Side-chain swaps in a minibinder against a MarR family transcriptional regulator

The target is a MarR family transcriptional regulator: MAKKLVQDGSCPVATTISLLNSQWKILIMRELLLHPSERYSELQHSVAGISQKMLTQSLHEMTADGIVQRQVFPEVPPHVEYRLTELGQSMDPILKAMHNWGNQYLASHPEKRRTNKQPENDFAQKRP

The starting minibinder is: ETIEEAVRDLAGDDPWEQAEYRLAFLMAAYEDSTDPERRREIRRMMREQNEYLRRQGEPGFFQ

Co-folded model of the target and the binder:
């Protein structure tokens, strides 16, 4: 049993952090906030570098935590899409605050910038 | 890494977790495949895992 960041469950901030406790979950959340519903393959394509194992594990955990839901479309053959629950969507202001703060931080600390979508040597590239 | 290796790594010996992970991996493989014969085989495997979950009181992924 792995220890969570939450020591005794009495710190709501730590609880919130534990729901997004990997870079993959943060990126999946961001994709699902931008695109209301996506197939598994669409998510894998949009989250650069994620393996099927990590994507499947992340979606499973996020579903168990109640922030993602699986939607089955009754076609022949059926297909499945993933979307945020109401609870998951309610985390949007948190992600926006983190995004805004991070942008300000990177503006004054450009040496901290890391491009996860540009593996070439343009770490000093101009950003809007 | 094969589906069964990933399932065992993620779910250990928990048969319900194994079935859920296996079904999720099969669904991903189905989306990646264009071969009609492989799609048919994957659908059969998905149906078997879905039925197992339903027998255990879980809703399954589909019908």
């Amino acid at each position: 049993m792995a220890k969570k960041l939450v020591q005794d469950g009495s710190c709501p901030v730590a609880t919130t952090i534990s729901l997004l406790n990997s870079q993959w979950k943060i990126l999946i959340m961001r994709e699902l906030l931008l695109h209301p519903s996506e197939r598994y393959s669409e998510l894998q394509h949009s989250v650069a570098g994620i393996s099927q194992k990590m994507l499947t594990q992340s979606l499973h955990e996020m579903t168990a935590d109640g922030i993602v839901q699986r939607q089955v479309f009754p076609e022949v053959p059926p297909h499945v899409e993933y979307r945020l629950t109401e609870l998951g969507q309610s985390m949007d202001p948190i992600l926006k605050a983190m995004h805004n703060w991070g942008n300000q931080y990177l503006a004054s600390h450009p040496e901290k910038r890391r491009t996860n979508k540009q593996p070439e040597n343009d770490f000093a590239q101009k950003r809007p | 890494e094969t589906i069964e290796e990933a399932v065992r790594d993620l779910a250990g010996d928990d048969p319900w977790e194994q079935a859920e992970y296996r079904l999720a991996f099969l669904m991903a493989a189905y989306e990646d495949s264009t071969d009609p014969e492989r799609r048919r085989e994957i659908r059969r495997m998905m149906r078997e895992q879905n039925e197992y979950l339903r027998r255990q009181g879980e809703p399954g992924f589909f019908q």

Every binding outcome below rests on a computed assessment of a predicted structure, so neither structures nor outcomes are measured.

1. The first swap is A24Y, in helix 2 of the binder, where alanine only grazes the target's Thr56. The variant is predicted to bind more tightly and becomes the parent, the design on which further swaps are made. Tyr24 lies against target residues Tyr40, Thr56, Leu59, His60 and Tyr82 and hydrogen bonds to Arg70, while a few neighboring contacts shift. The ring probably fills space that alanine leaves empty, with its hydroxyl reaching a polar partner.

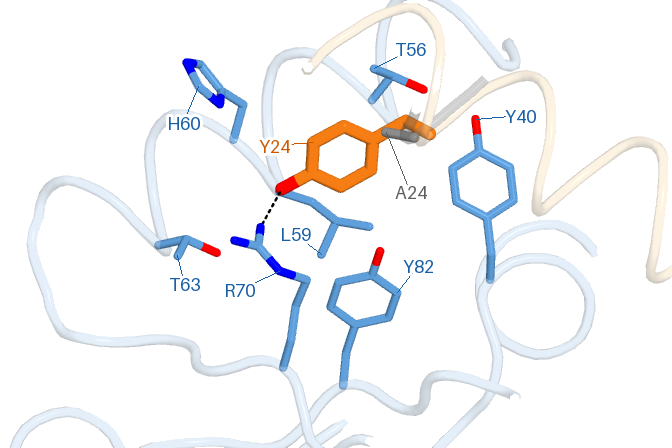
A24Y is shown with the old side chain in gray, the new one in orange and target residues, including Tyr40, Thr56, His60 and Arg70, in blue. The close-ups each come from a single predicted structure, whose polar contacts are dashed; a bond that most other predictions lack is treated as absent in the text.

2. L10E replaces a helix 1 leucine that rests on the target's Lys53 and Gln57. The calculation strongly disfavors it, and the parent stays. No reliable bound arrangement emerges, so there are no new contacts to read. Although glutamate might seem a natural partner for lysine, this position probably needs nonpolar contact with the carbon chains of those target residues.

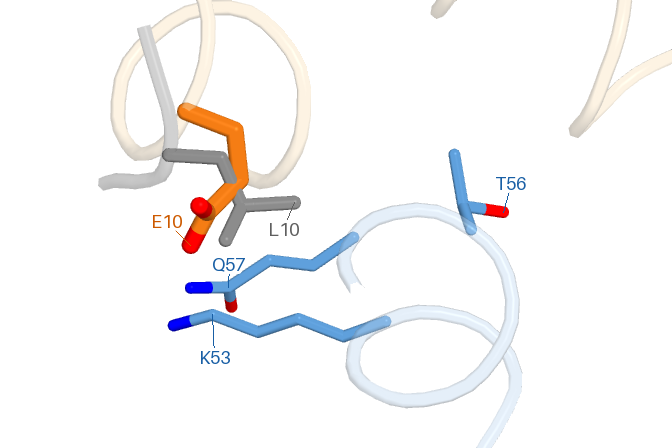
L10E is shown beside target residues Lys53, Thr56 and Gln57.

3. In helix 3, R43V changes an arginine that touches the target's Pro77. This swap is predicted to be beneficial and is carried forward. Val43 sits against the next target residue, Pro78. A compact hydrophobic side chain plausibly suits this loop's proline rings better than a long, charged one.

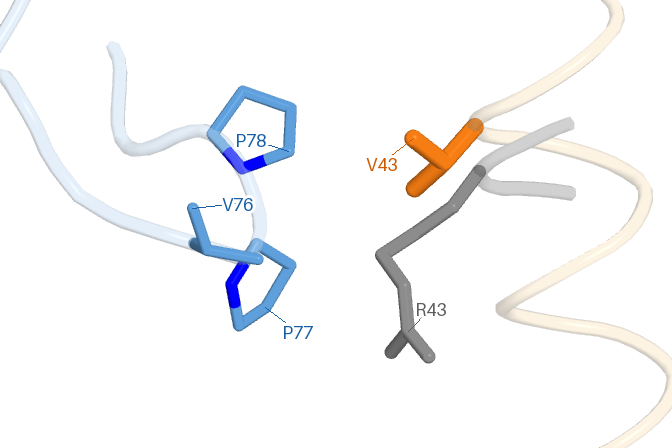
R43V appears with Val76, Pro77 and Pro78 of the target.

4. E31K reverses a charge in helix 2. The glutamate contacts target residues Arg39, Tyr40 and Ser41, hydrogen bonding to the backbone of the latter two and to the serine side chain. Binding is predicted to be much weaker, so Glu31 stays. The variant cannot be placed on the target with confidence. Lysine cannot accept hydrogen bonds as a carboxylate does, and it may also be repelled by Arg39.

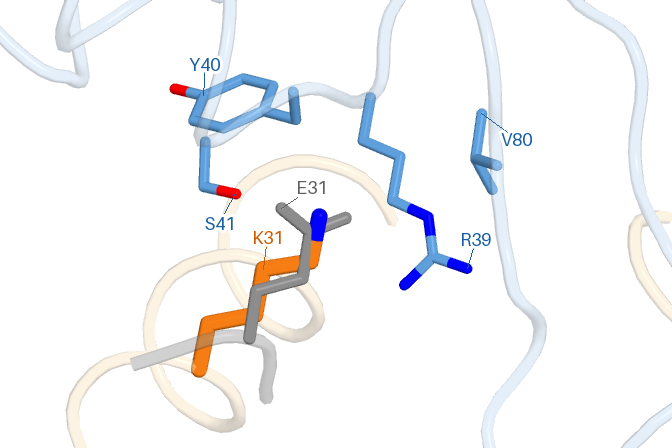
E31K is drawn with target residues Arg39, Tyr40 and Ser41.

5. F61W alters a residue in the binder's C-terminal loop that leans on the target's Arg70. The calculation strongly favors the swap, and it joins the parent. Trp61 touches the same arginine, possibly covering it better with its broader ring. Elsewhere, binder Glu20 gains a salt bridge to Arg70 and binder Met27 reaches target Pro78, though these shifts do not clearly account for so large a gain.

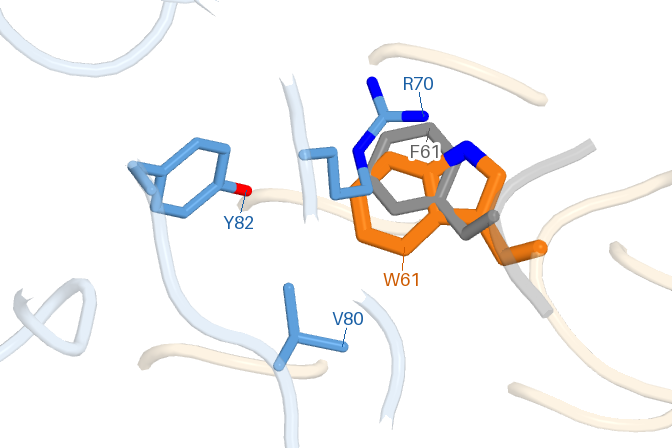
F61W is shown near the target's Arg70, Val80 and Tyr82.

6. Y21Q exchanges a helix 2 tyrosine that lies across target residues Thr56 and His60. It is predicted to be highly deleterious and is dropped. The modelling yields no trustworthy complex. Glutamine can form hydrogen bonds but offers a much smaller flat surface, which suggests that the ring's packing is what matters.

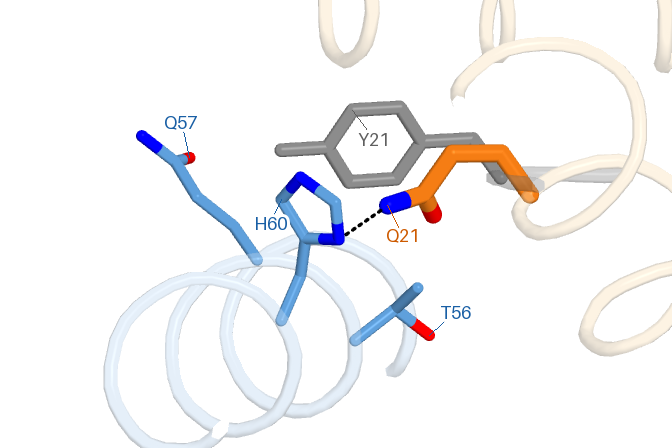
Y21Q appears beside target residues Thr56, Gln57 and His60.

7. This round tests M27V+M46I. Met27, in helix 2, contacts the target's Pro78 and Val80, while Met46, in helix 3, only brushes Pro78. The double variant is predicted to bind more tightly and becomes the parent. Val27 keeps only the Val80 contact, and Ile46 now settles against Pro78. Branched, less flexible side chains may fit this nonpolar patch better, but neither swap can be credited alone.

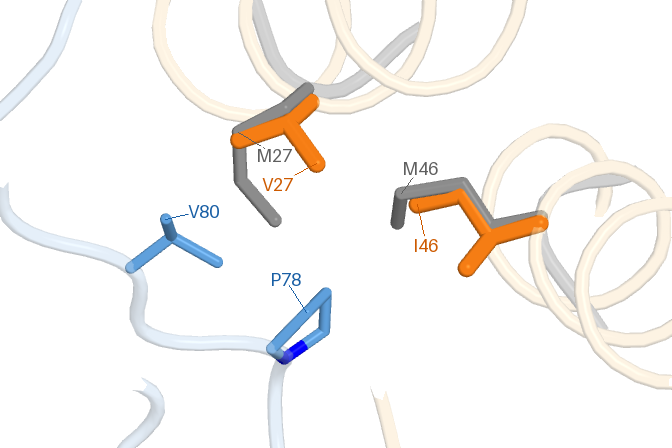
M27V+M46I is shown with the target's Pro78 and Val80.

8. D9R+W61F changes a helix 1 aspartate that forms a salt bridge with target Lys53, along with the loop tryptophan on target Arg70. The pair is strongly disfavored by the calculation, and neither swap is kept. Arg9 puts a positive charge beside Lys53, and the binder's Glu1 also loses its salt bridge to that lysine. Phe61 still touches Arg70 but undoes the swap of round 5. That reversal could explain much of the loss, so the cost of the charge repulsion is uncertain.

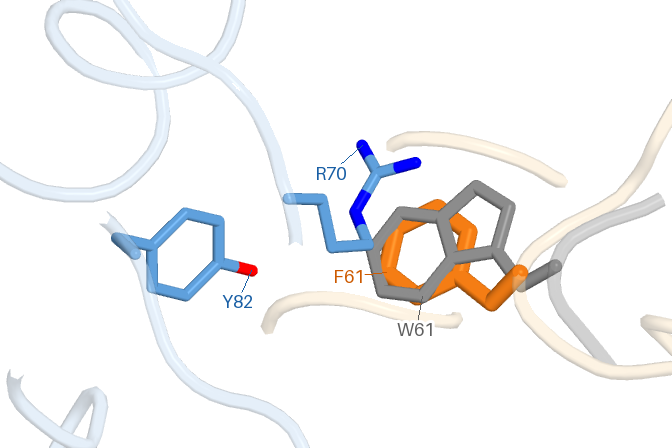
The W61F swap is drawn with target residues Arg70 and Tyr82.

9. A28G removes a helix 2 methyl group that touches the target's Tyr40. The effect is predicted to be neutral, and the parent retains alanine. Gly28 hardly reaches Tyr40, and a hydrogen bond from binder Asp32 to target Gln52 disappears. Both contacts seem to contribute little.

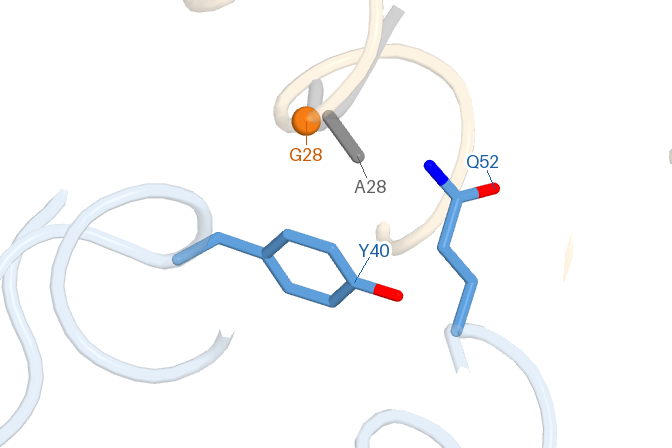
A28G is shown next to Tyr40 and Gln52 of the target.

10. I46D places a carboxylate in helix 3, where isoleucine meets the target's Pro78. The variant is predicted to bind far more weakly and is set aside. Asp46 still contacts the proline, while binder Tyr24 moves its hydrogen bond from target Arg70 to His60. The likely cost is stripping water from a charged group beside a nonpolar ring that offers nothing in return.

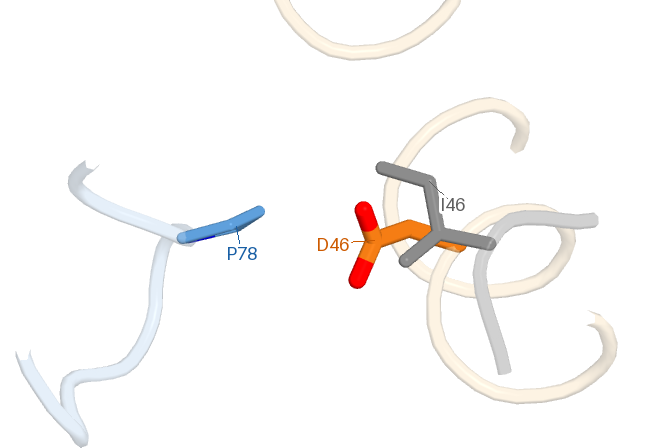
I46D appears with the target's Pro78.

11. D32N turns a helix 2 aspartate, hydrogen bonded to target Gln52, into its amide. Predicted binding is essentially unchanged, and the parent stands. Asn32 loses the bond and makes only glancing contact with the target's Ser41 and Gln52. As in round 9, this hydrogen bond looks dispensable, perhaps because water can take its place.

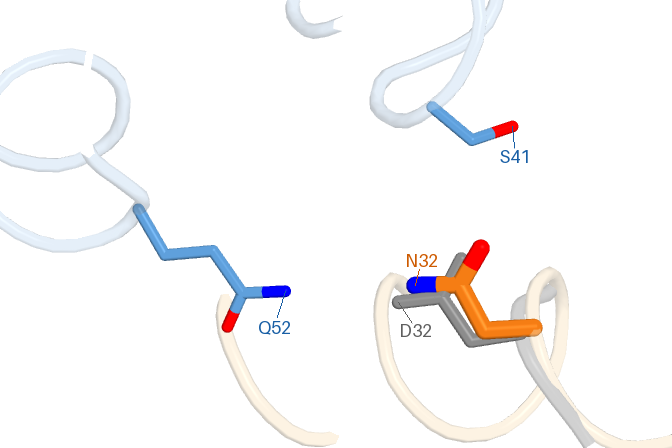
D32N is drawn with target residues Ser41 and Gln52.

12. In the binder's C-terminal loop, F62S replaces a ring nestled against target residues Val72, Pro78 and Val80. The swap is predicted to be deleterious, so Phe62 remains. Serine keeps just a faint contact with Val72. It is probably too small and polar to cover this hydrophobic patch.

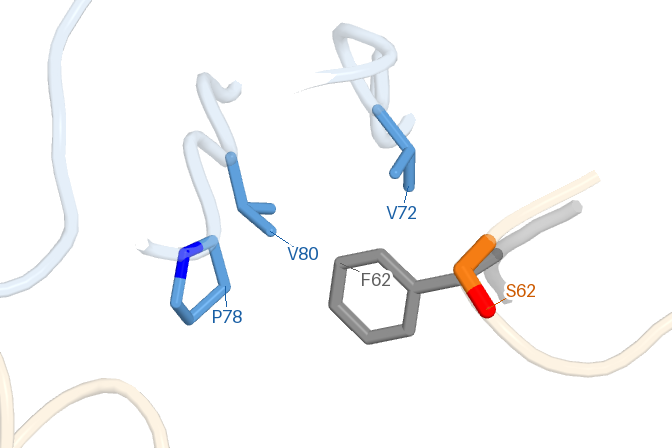
F62S is shown with the target's Val72, Pro78 and Val80.

13. Y21M+Y24S replaces two helix 2 tyrosines. Both touch the target's Thr56 and His60, and Tyr24 also engages its Leu59, Tyr82 and Arg70. Much weaker binding is predicted, and the parent is unchanged. Met21 holds only His60, while Ser24 hydrogen bonds to Arg70 and Tyr82 without the ring's packing. Other contacts rearrange too, with binder Trp61 leaving Arg70. Lost aromatic surface is the likely cause, though the round does not separate the two swaps.

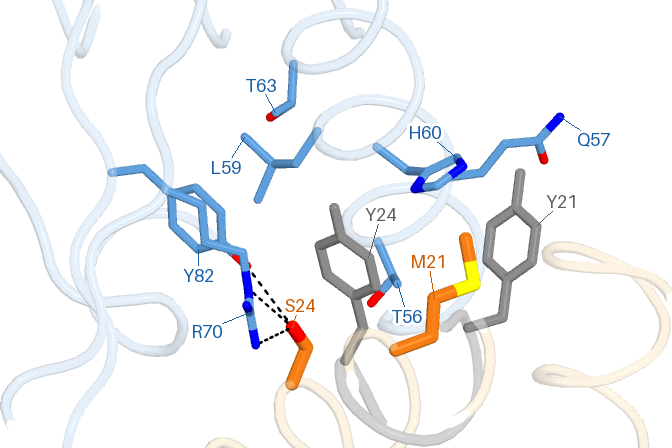
Y21M+Y24S appears among target residues including Thr56, Leu59, His60, Arg70 and Tyr82.

14. L10A shortens the helix 1 leucine that lies on target Lys53 and Gln57. The calculation disfavors it, and leucine stays. Ala10 has no persistent contact with the target, and the salt bridge from binder Glu1 to Lys53 is lost. The penalty is milder than in round 2, suggesting that losing the packing has one cost and introducing a charge here adds another.

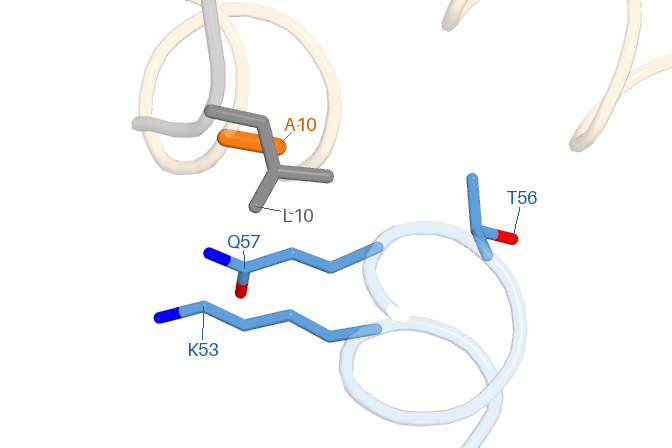
L10A is drawn beside the target's Lys53, Thr56 and Gln57.

15. F25T changes a helix 2 phenylalanine that spans target residues Gln52, Lys53 and Thr56. This variant is predicted to bind far more weakly and is not kept. Thr25 makes no lasting contact, and the binder's Glu1 and Asp32 lose their links to Lys53 and Gln52, respectively. The ring probably supplies packing while helping to hold those flexible target side chains in place.

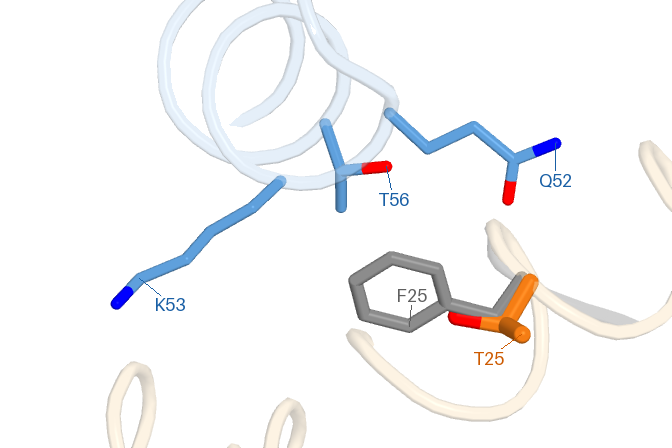
F25T is shown with target residues Gln52, Lys53 and Thr56.

16. W61M puts methionine in place of the loop tryptophan resting on the target's Arg70. It is predicted to be deleterious, and the parent keeps Trp61. Methionine still touches Arg70, as phenylalanine and tryptophan do, so the contact alone does not explain the ranking. Tryptophan's larger surface remains a plausible advantage over both.

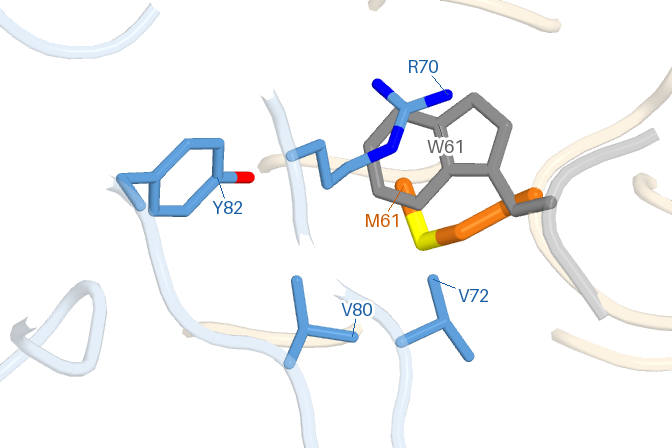
W61M appears near Arg70, Val72, Val80 and Tyr82 of the target.

17. Y24Q replaces the helix 2 tyrosine that sits among target residues Thr56, Leu59, His60 and Tyr82 and hydrogen bonds to Arg70. The calculation strongly disfavors the swap, so Tyr24 is retained. Gln24 touches the target's Tyr40 and Thr56 and hydrogen bonds to Tyr82, but gives up Leu59, His60 and Arg70. Taken with the alanine and serine variants, this suggests that the site rewards a bulky ring and that hydrogen bonding alone is no substitute.

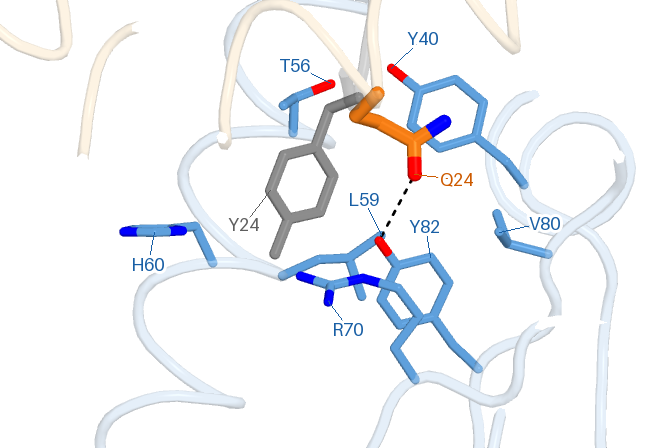
Y24Q is drawn with target residues including Tyr40, Thr56, Leu59, His60, Arg70 and Tyr82.

The best design overall is the parent formed in round 7, which carries A24Y+M27V+R43V+M46I+F61W. It is predicted to bind far more tightly than the start, and its interface is modelled with confidence.

Its sequence is: ETIEEAVRDLAGDDPWEQAEYRLYFLVAAYEDSTDPERRREIVRMIREQNEYLRRQGEPGWFQ

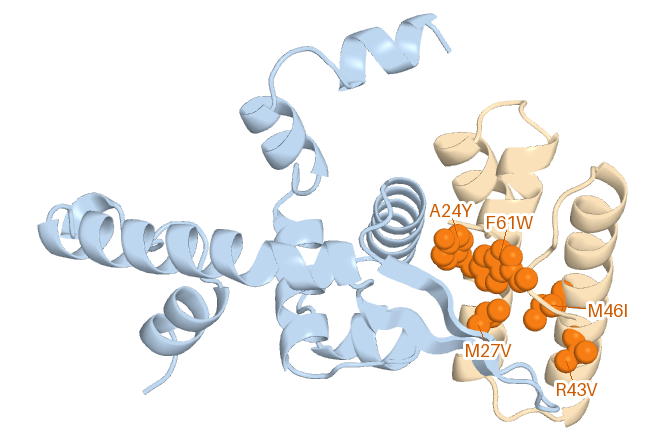
The whole final complex is shown with the target in pale blue, the binder in pale orange and the side chains that differ from the start as orange spheres.

Against this target, the predictions favor a binder whose helix 2 presents an aromatic face. Tyr21, Tyr24 and Phe25 cover the target helix running from Gln52 to His60, and Tyr24 also reaches the target's Tyr82 and Arg70. Leucine at binder position 10 extends this packing, and tryptophan is the preferred residue of those tried at position 61, against Arg70. The target's nonpolar patch of Val72, Pro78 and Val80 is best met by hydrophobic side chains, here the binder's Val27, Val43, Ile46 and Phe62.

Among polar contacts, the calculation favors keeping binder Glu31 as a hydrogen bond acceptor for target Tyr40 and Ser41. The binder's acidic Glu1 and Asp9 complement target Lys53, although neither is tested alone. Binder positions 28 and 32 tolerate the modest swaps tried. The changes predicted to cost most are trading the helix 2 rings at 21, 24 and 25 for smaller polar side chains, placing a carboxylate at 10 or 46, and reversing the charge at 31.